The binder covers a largely nonpolar surface on a zinc-binding dehydrogenase from Streptomyces, made up of a helix, a neighbouring strand and nearby loops. The binder is a 92-residue miniprotein that meets this surface mainly with its strands. All structures here are predicted, and every gain or loss in binding is a computer model's estimate rather than a measurement.

Target sequence: MKSGETVVMDGAAGGVGSVAVQIARHLGATVIGTASERNHEYLRSLGAEPVTYGEGFVERVRAVAKKGVDAAFDAAGKGSLSALV

Starting binder: PRTLTLIGIAASGTTSTLTVPLPGSDEDDNKPKVDEDDDNRTATVTIGDLTITFPDFSPDKDDDPNYIDKDKDDDKVTAVQKDGETATITVN

Predicted structure:
């Protein structure tokens, strides 16, 4: 991943995902992270744009990533990110 | 060029891997440094100018704490969560 790229991270507020968010933000990537609503402030504090799981997830990601998604990182292991790339 | 590798193991046991180049200097200051703040229950891992903050860590807790394990060679750091998640950061 490179500066100016958009990365989606599934499970971004977890112990693995939050590390990946911070690494990606340091590299200058735009990070969109999936998390439950209670963790959205935490993700924003890391510089990520939070989105909620569930119905409308793909549309919410695409609304943030208007240039598209360059990469996906699945920290939760759910396999939900294939529709975006 | 130095690289950073994150190997994550979710609570489910699923493994994920992220490998990225380390921006900045190629000098020896790329070894991970761990800074633990008992008052705030946080830990910070610093690699060059990259800083990674881990909330809810207590390295001195005796019972089911989140903790950070530092390799003696100082090229690897593992953050272990009480729910079984691990995040291992290696600098090459």
């Amino acid at each position: 991943m490179k500066s100016g790229e958009t990365v989606v991270m599934d499970g971004a507020a977890g112990g693995v995902g939050s590390v990946a968010v911070q690494i990606a933000r340091h590299l200058g990537a735009t990070v969109i992270g999936t998390a439950s609503e209670r963790n959205h402030e935490y993700l924003r504090s890391l510089g990520a744009e939070p989105v909620t799981y569930g119905e409308g997830f793909v549309e919410r990601v695409r609304a943030v990533a208007k240039k598209g998604v360059d990469a996906a990182f699945d920290a939760a292991g759910k396999g939900s990110l294939s529709a975006l790339v | 060029p130095r690289t950073l590798t994150l190997i994550g193991i979710a609570a489910s046991g699923t493994t994920s891997t992220l490998t990225v180049p380390l921006p900045g200097s190629d000098e020896d200051d790329n070894k991970p440094k761990v800074d633990e703040d008992d008052d705030n229950r946080t830990a910070t891992v610093t690699i060059g100018d990259l800083t990674i903050t881990f909330p809810d860590f207590s390295p001195d807790k005796d019972d089911d704490p989140n903790y950070i394990d530092k390799d003696k060679d100082d090229d690897k750091v593992t953050a272990v969560q009480k729910d079984g998640e691990t995040a291992t950061i290696t600098v090459n």

Each variant is built on the best design so far, called the reference, and compared with it. Changes always name binder residues, and the residues they touch belong to the target.

## Ile9Val + Ser16Ala + Phe54Tyr

In the starting design, Ile9 grazes target Val16, Ser16 rests on Phe73, and Phe54 lies against Val19. Changing all three is predicted to be very harmful. The variant has no reliable bound arrangement, so there are no new contacts to explain the loss or single out a cause.

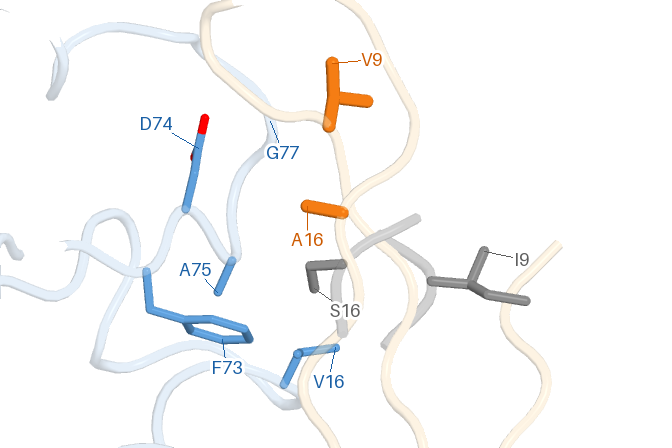
Ser16Ala and Ile9Val, laid onto the reference pose near target Val16, Phe73 and Ala75, with old side chains gray, new ones orange and target residues blue. Here and below, any dashes link polar atoms that lie close in one sampled model; some don't hold up in repeat predictions, and the text doesn't count them.

## Ile9Lys + Asp38Lys

Ile9 only brushes target Val16, and Asp38 sits in a loop without lasting target contact. Two lysines here are predicted to be harmless, though they bring no gain and are not kept. The contacts stay as they were, which suggests that these peripheral positions can take a positive charge.

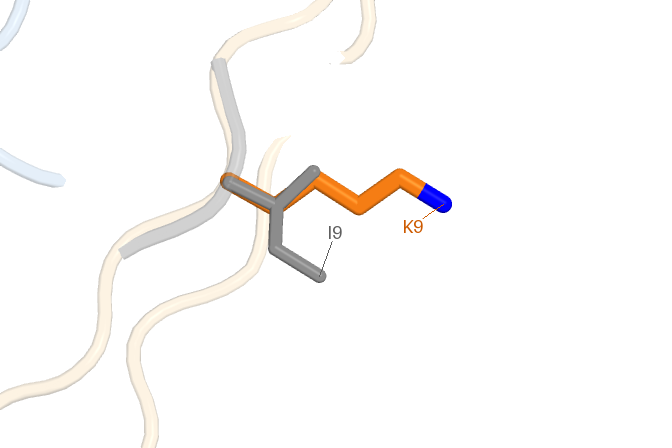
Ile9Lys, with no target residue near enough to be drawn.

## Ser12Asn + Thr53Pro

Ser12 lightly touches target Ala76, while Thr53 hydrogen-bonds through its backbone to Gln22. The pair is predicted to be very harmful, and the model cannot place the binder with confidence. Proline is the likelier cause, since it lacks a backbone NH and fits poorly within most strands.

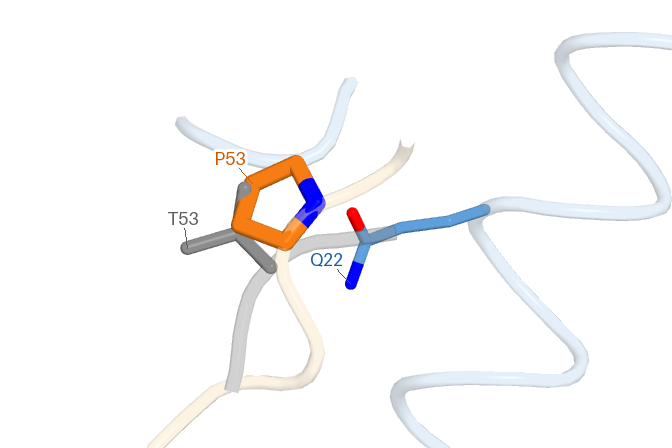
Thr53Pro beside target Gln22.

## Ala10Asn + Gln81Trp

Ala10 makes glancing contact with target Ala75 and Ala76, and Gln81 lies on Gly15. These changes are predicted to be helpful, and the variant becomes the reference.

Asn10 hydrogen-bonds to the backbone of both alanines, and Trp81 stays on Gly15. Binder Glu85, already bonded to the Gly15 backbone, adds a bond to that of Val16. An amide suits exposed loop backbone, and a flat ring can lie close over a glycine, so either change could be responsible.

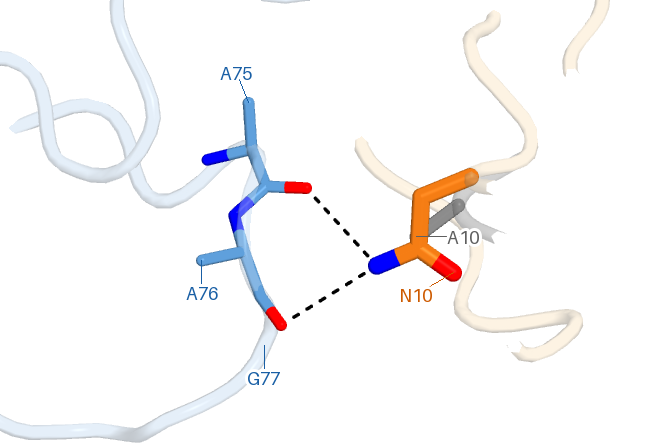
Ala10Asn beside target Ala75, Ala76 and Gly77.

## Leu6Ala + Gly8Arg + Asp49Asn

Leu6 nestles against Val19, Ala20 and Ile23 of the target helix. Gly8 skims Val16, and Asp49 leans on His26. The prediction is that this combination is very harmful.

Ala6 only just reaches Ile23. Arg8 contacts Val16 and Ala75 and bonds to the Ala75 backbone, while Asn49 bonds to His26. The new hydrogen bonds apparently cannot replace the lost nonpolar packing, although the bulky arginine may also do damage.

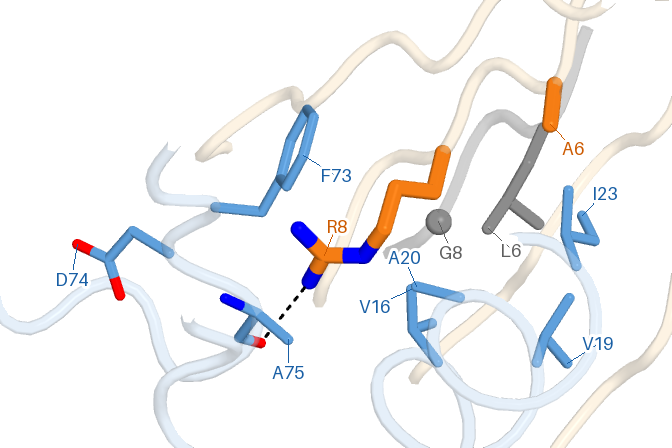
Leu6Ala and Gly8Arg near target Val16, Val19, Ala20, Ile23 and Ala75.

## Leu18Tyr + Pro55Leu

Leu18 sits among target Met1, Ala20 and Phe73, and Pro55 rests on Tyr42. Replacing both is predicted to be harmful. Leu55 still reaches Tyr42, but Tyr18 keeps only Phe73, so a rigid ring with a polar tip probably fits this nonpolar site less well than leucine.

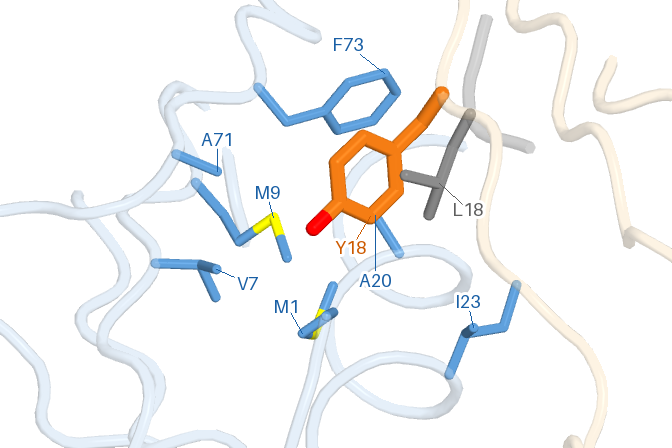
Leu18Tyr among target Met1, Ala20, Ile23 and Phe73.

## Leu6Met + Glu85Lys

Leu6 covers target Val19, Ala20 and Ile23, and Glu85 bonds to the backbone of Gly15 and Val16. This variant is predicted to be harmful.

Met6 extends its reach to Val16 and Phe73, while Lys85 touches Val16 but forms neither bond. The first turn of a helix exposes NH groups that suit a carboxylate and that lysine cannot accept bonds from. That loss may outweigh any benefit of methionine's wider reach.

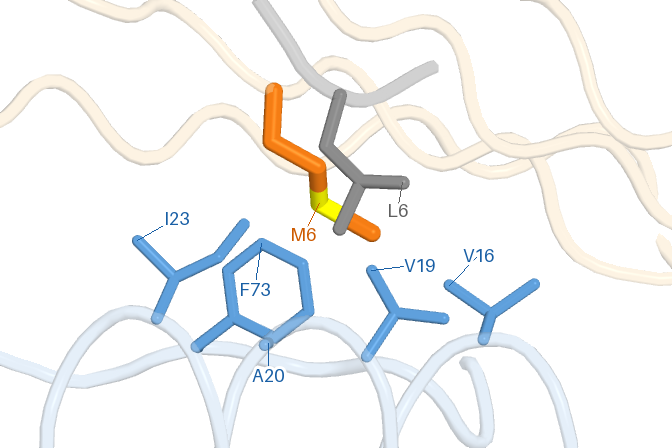
Leu6Met against target Val16, Val19, Ala20, Ile23 and Phe73.

## Asn10Trp + Thr53Leu

Asn10 bonds to the backbone of target Ala75 and Ala76, and the backbone of Thr53 bonds to Gln22. Swapping both for nonpolar residues is predicted to be harmless, and the reference stands.

Trp10 spreads over Val16, Ala75, Ala76 and Gly77, perhaps making up in packing for the bonds it gives up. Leu53 retains the Gln22 bond, as expected for an interaction made by the main chain.

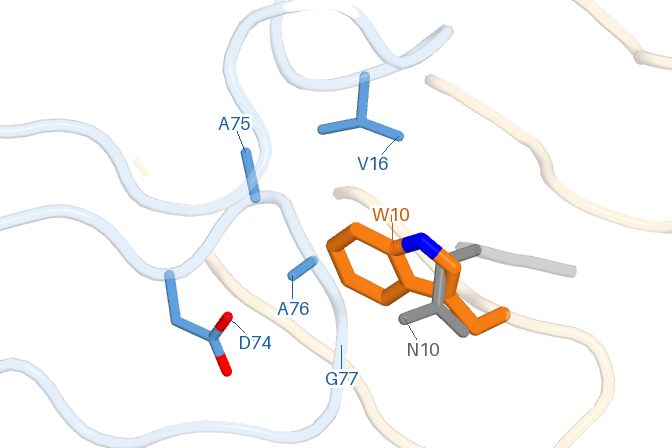
Asn10Trp beside target Val16, Ala75, Ala76 and Gly77.

## Ser12Asn + Pro55Gly + Thr86Ile

In the reference, Ser12 has no stable contact, Pro55 meets target Tyr42, and Thr86 grazes Val16. The three changes are predicted to be harmless but are not adopted.

Asn12 bonds to the backbone of Ala76 and Gly77, Gly55 leaves Tyr42, and Ile86 remains marginal. Gains and losses may cancel, or both may be small. Tolerance of Asn12 here also points to Thr53Pro as the earlier problem.

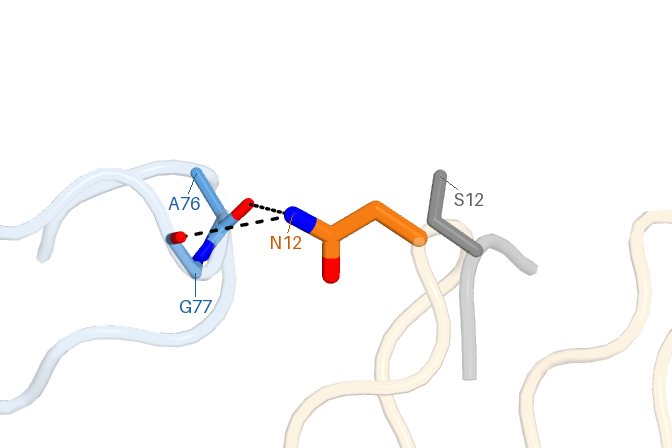
Ser12Asn next to target Ala76 and Gly77.

## Arg2Pro + Thr14Val + Lys70Gln

Thr14 lies on target Gly77, whereas Arg2 and Lys70 have no persistent contact. Together the changes are predicted to be helpful, and all three pass into the new reference.

Val14 still lies on Gly77, Pro2 and Gln70 stay clear of the target, and binder Asn10 loses its Ala76 bond. These contacts do not explain the gain. Trading a hydroxyl for a methyl may improve packing, but removing two positive charges could matter too.

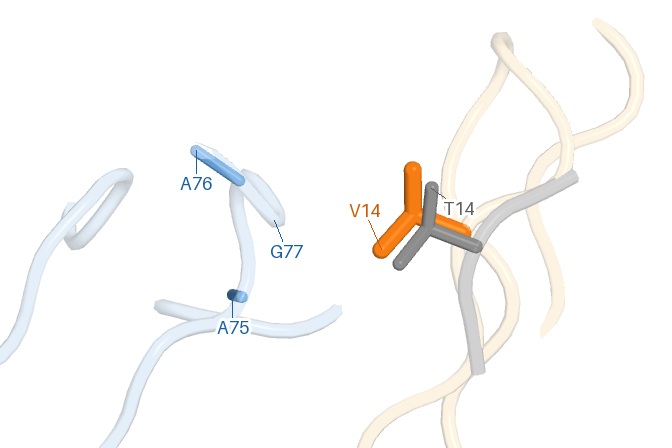
Thr14Val near target Ala75, Ala76 and Gly77.

## Leu6Ser + Thr17Trp + Ile52His

Leu6 and Ile52 both press on target Val19 and Ile23, with Leu6 also on Ala20, while Thr17 brushes Phe73. The result is predicted to be very harmful, and no dependable pose emerges. Putting two polar residues against the nonpolar helix face is a plausible cause, though the tryptophan cannot be excluded.

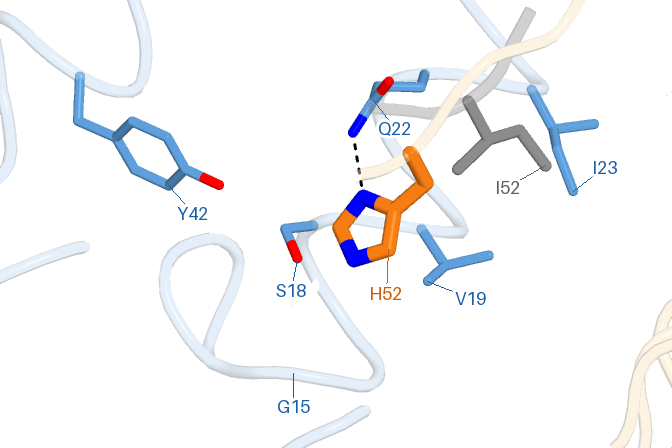
Ile52His near target Val19, Gln22, Ile23 and Tyr42.

## Val14Gly + Asp49Arg

Val14 covers target Gly77, and Asp49 now touches His26 only lightly. Changing the two is predicted to be harmful. Arg49 is just as marginal, but Gly14 loses the contact altogether. Glycine offers no side chain and tends to loosen strands, making it the likelier source of the loss.

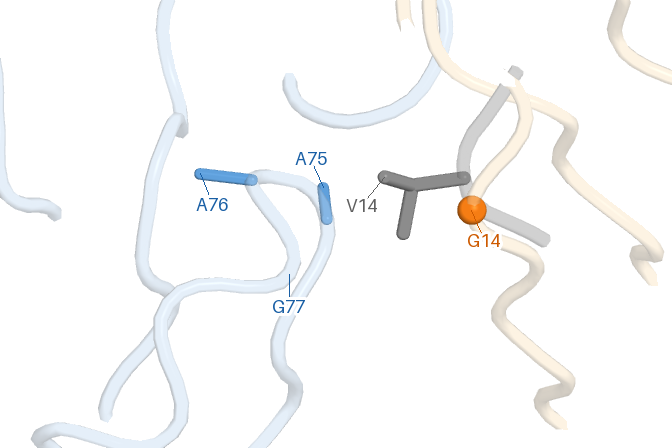
Val14Gly near target Ala75, Ala76 and Gly77.

## Ile9Tyr + Thr17Ile + Leu18Gln

Ile9 and Thr17 skim target Val16 and Phe73 respectively, and Leu18 fills the space between Met1, Ala20 and Phe73. This set is predicted to be very harmful.

Tyr9 stays peripheral, Ile17 loses touch, and Gln18 holds only Phe73. Binder Asn10, Val14 and Ser16 also lose contacts, suggesting that a polar amide in this greasy site unsettles the neighbouring stretch of interface.

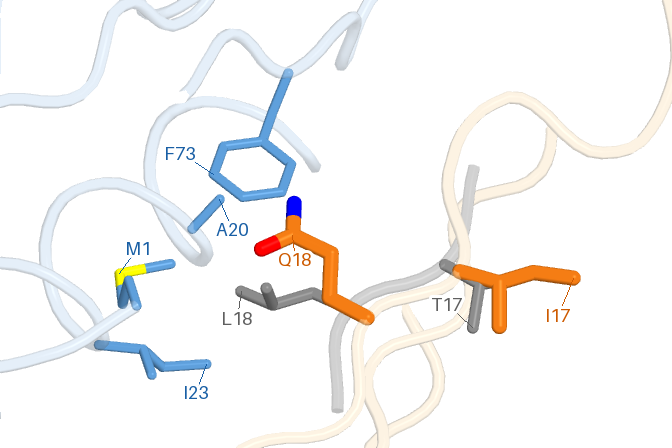
Leu18Gln and Thr17Ile near target Met1, Ala20, Ile23 and Phe73.

## Asn10Phe + Leu50Glu + Glu85Ala

Asn10 bonds to the target's Ala75 backbone, Leu50 lies across Ile23 and His26, and Glu85 bonds to the backbone of Gly15 and Val16. Altering all three is predicted to be very harmful.

Phe10 packs much as the tolerated tryptophan did. Glu50 bonds to His26 but abandons Ile23, and Ala85 loses both backbone bonds, so these two changes are the more probable causes.

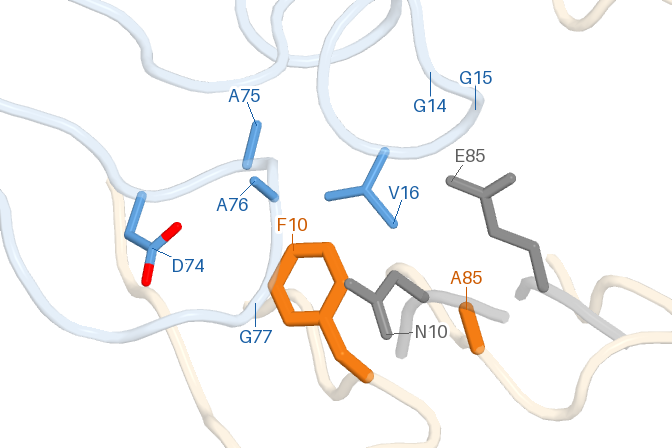
Asn10Phe and Glu85Ala near target Gly15, Val16, Ala75, Ala76 and Gly77.

## Leu6Ile + Glu85Arg

Leu6 contacts target Val19, Ala20 and Ile23, while Glu85 caps the helix at Gly15 and Val16. The model predicts this pair to be very harmful.

Ile6, which branches closer to the backbone, misses Ala20. Arg85 merely brushes Gly14 and Gly15. As with lysine, a positive side chain probably suits this helix end poorly, though the altered shape at position 6 may share the blame.

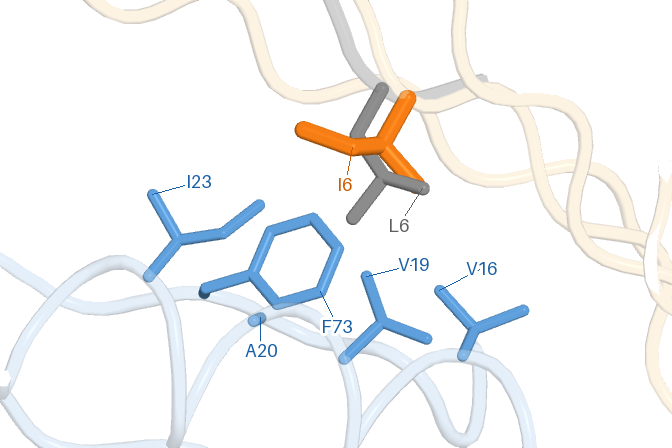
Leu6Ile against target Val19, Ala20 and Ile23.

## Ile9Val + Leu18Arg

Ile9 sits at the fringe of target Val16, and Leu18 touches Met1, Ala20 and Phe73. The variant is predicted to be harmful. Val9 remains at the fringe, while Arg18 keeps only Met1. Like tyrosine and glutamine, arginine seems unable to fill this site as leucine does.

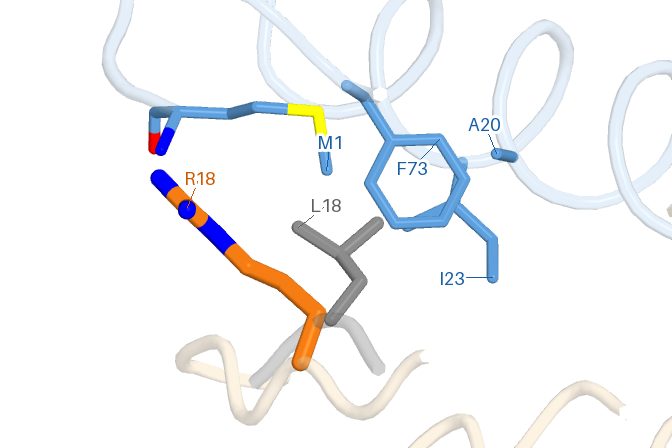
Leu18Arg near target Met1, Ala20, Ile23 and Phe73.

## Pro21Ser + Phe54Tyr

Pro21 grazes target Leu27, and Phe54 rests on Val19. These changes are predicted to be harmless, and the reference is retained. Both new residues keep the old contacts, so there appears to be room for tyrosine's hydroxyl. The first variant's loss may therefore have come from its other changes.

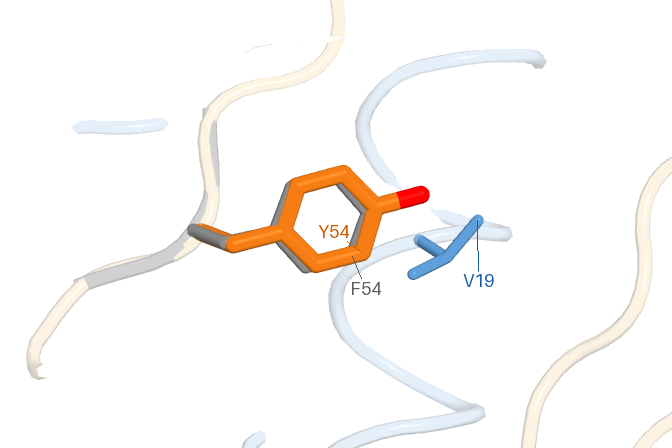
Phe54Tyr against target Val19.

## Val14Gln + Ser16Trp + Thr86Trp

Val14 lies on target Gly77, Ser16 sits against Phe73, and Thr86 lightly touches Val16. Enlarging all three is predicted to be very harmful.

Gln14 adds a bond to the Gly77 backbone, and Trp86 stays marginal. Trp16 leaves Phe73 for Val16, Ala20 and Ala75, while binder Leu18 loses Ala20. The large ring may be crowding the leucine out of place.

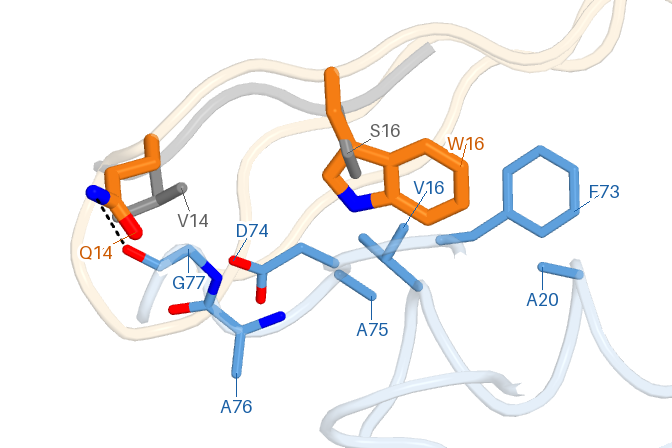
Ser16Trp and Val14Gln near target Val16, Ala20, Phe73, Ala75 and Gly77.

## Ile9Leu + Leu50Glu

Ile9 makes slight contact with target Val16, and Leu50 spans Ile23 and His26. This pairing is predicted to be very harmful.

Leu9 is as peripheral as before, but Glu50 again keeps His26 and loses Ile23. Since position 9 accepted even lysine, the likelier cause is a charge replacing the nonpolar cover over Ile23.

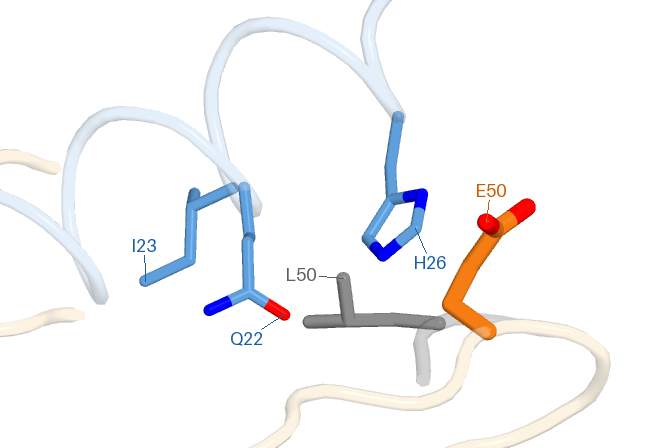
Leu50Glu beside target Gln22, Ile23 and His26.

## The final design and its interface

The best design carries Arg2Pro + Ala10Asn + Thr14Val + Lys70Gln + Gln81Trp. It is predicted to bind far better than the starting binder, and its interface is modelled with confidence.

Final binder: PPTLTLIGINASGVTSTLTVPLPGSDEDDNKPKVDEDDDNRTATVTIGDLTITFPDFSPDKDDDPNYIDQDKDDDKVTAVWKDGETATITVN

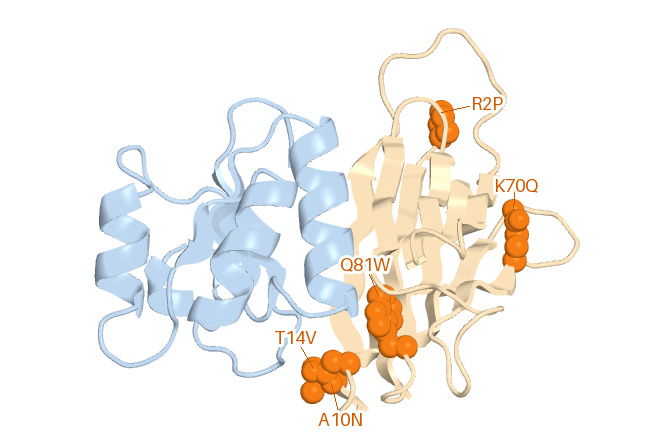
The final complex, with the target pale blue, the binder pale orange and the side chains that differ from the start as orange spheres.

The predictions favor a nonpolar core on the binder: Leu6, Leu50 and Ile52 against the target helix around Val19 and Ile23, Leu18 between target Met1, Ala20 and Phe73, and an aromatic ring at position 54. Every variant that replaced one of those three leucines scored a predicted loss, although always alongside other changes.

Around this core, they favor binder Glu85 at the exposed backbone of target Gly15 and Val16, with Trp81 over Gly15. Facing the target's Ala75 to Gly77 loop, position 10 takes asparagine or tryptophan, and position 14 suits a compact side chain such as valine. Serine remains preferred at binder position 16, and position 53 needs a backbone able to bond to target Gln22.

The changes to avoid are polar or charged residues in the core, a positive charge at 85, great bulk at 16, glycine at 14 and proline at 53. Extra contacts at the rim are not predicted to make up for a disturbed core.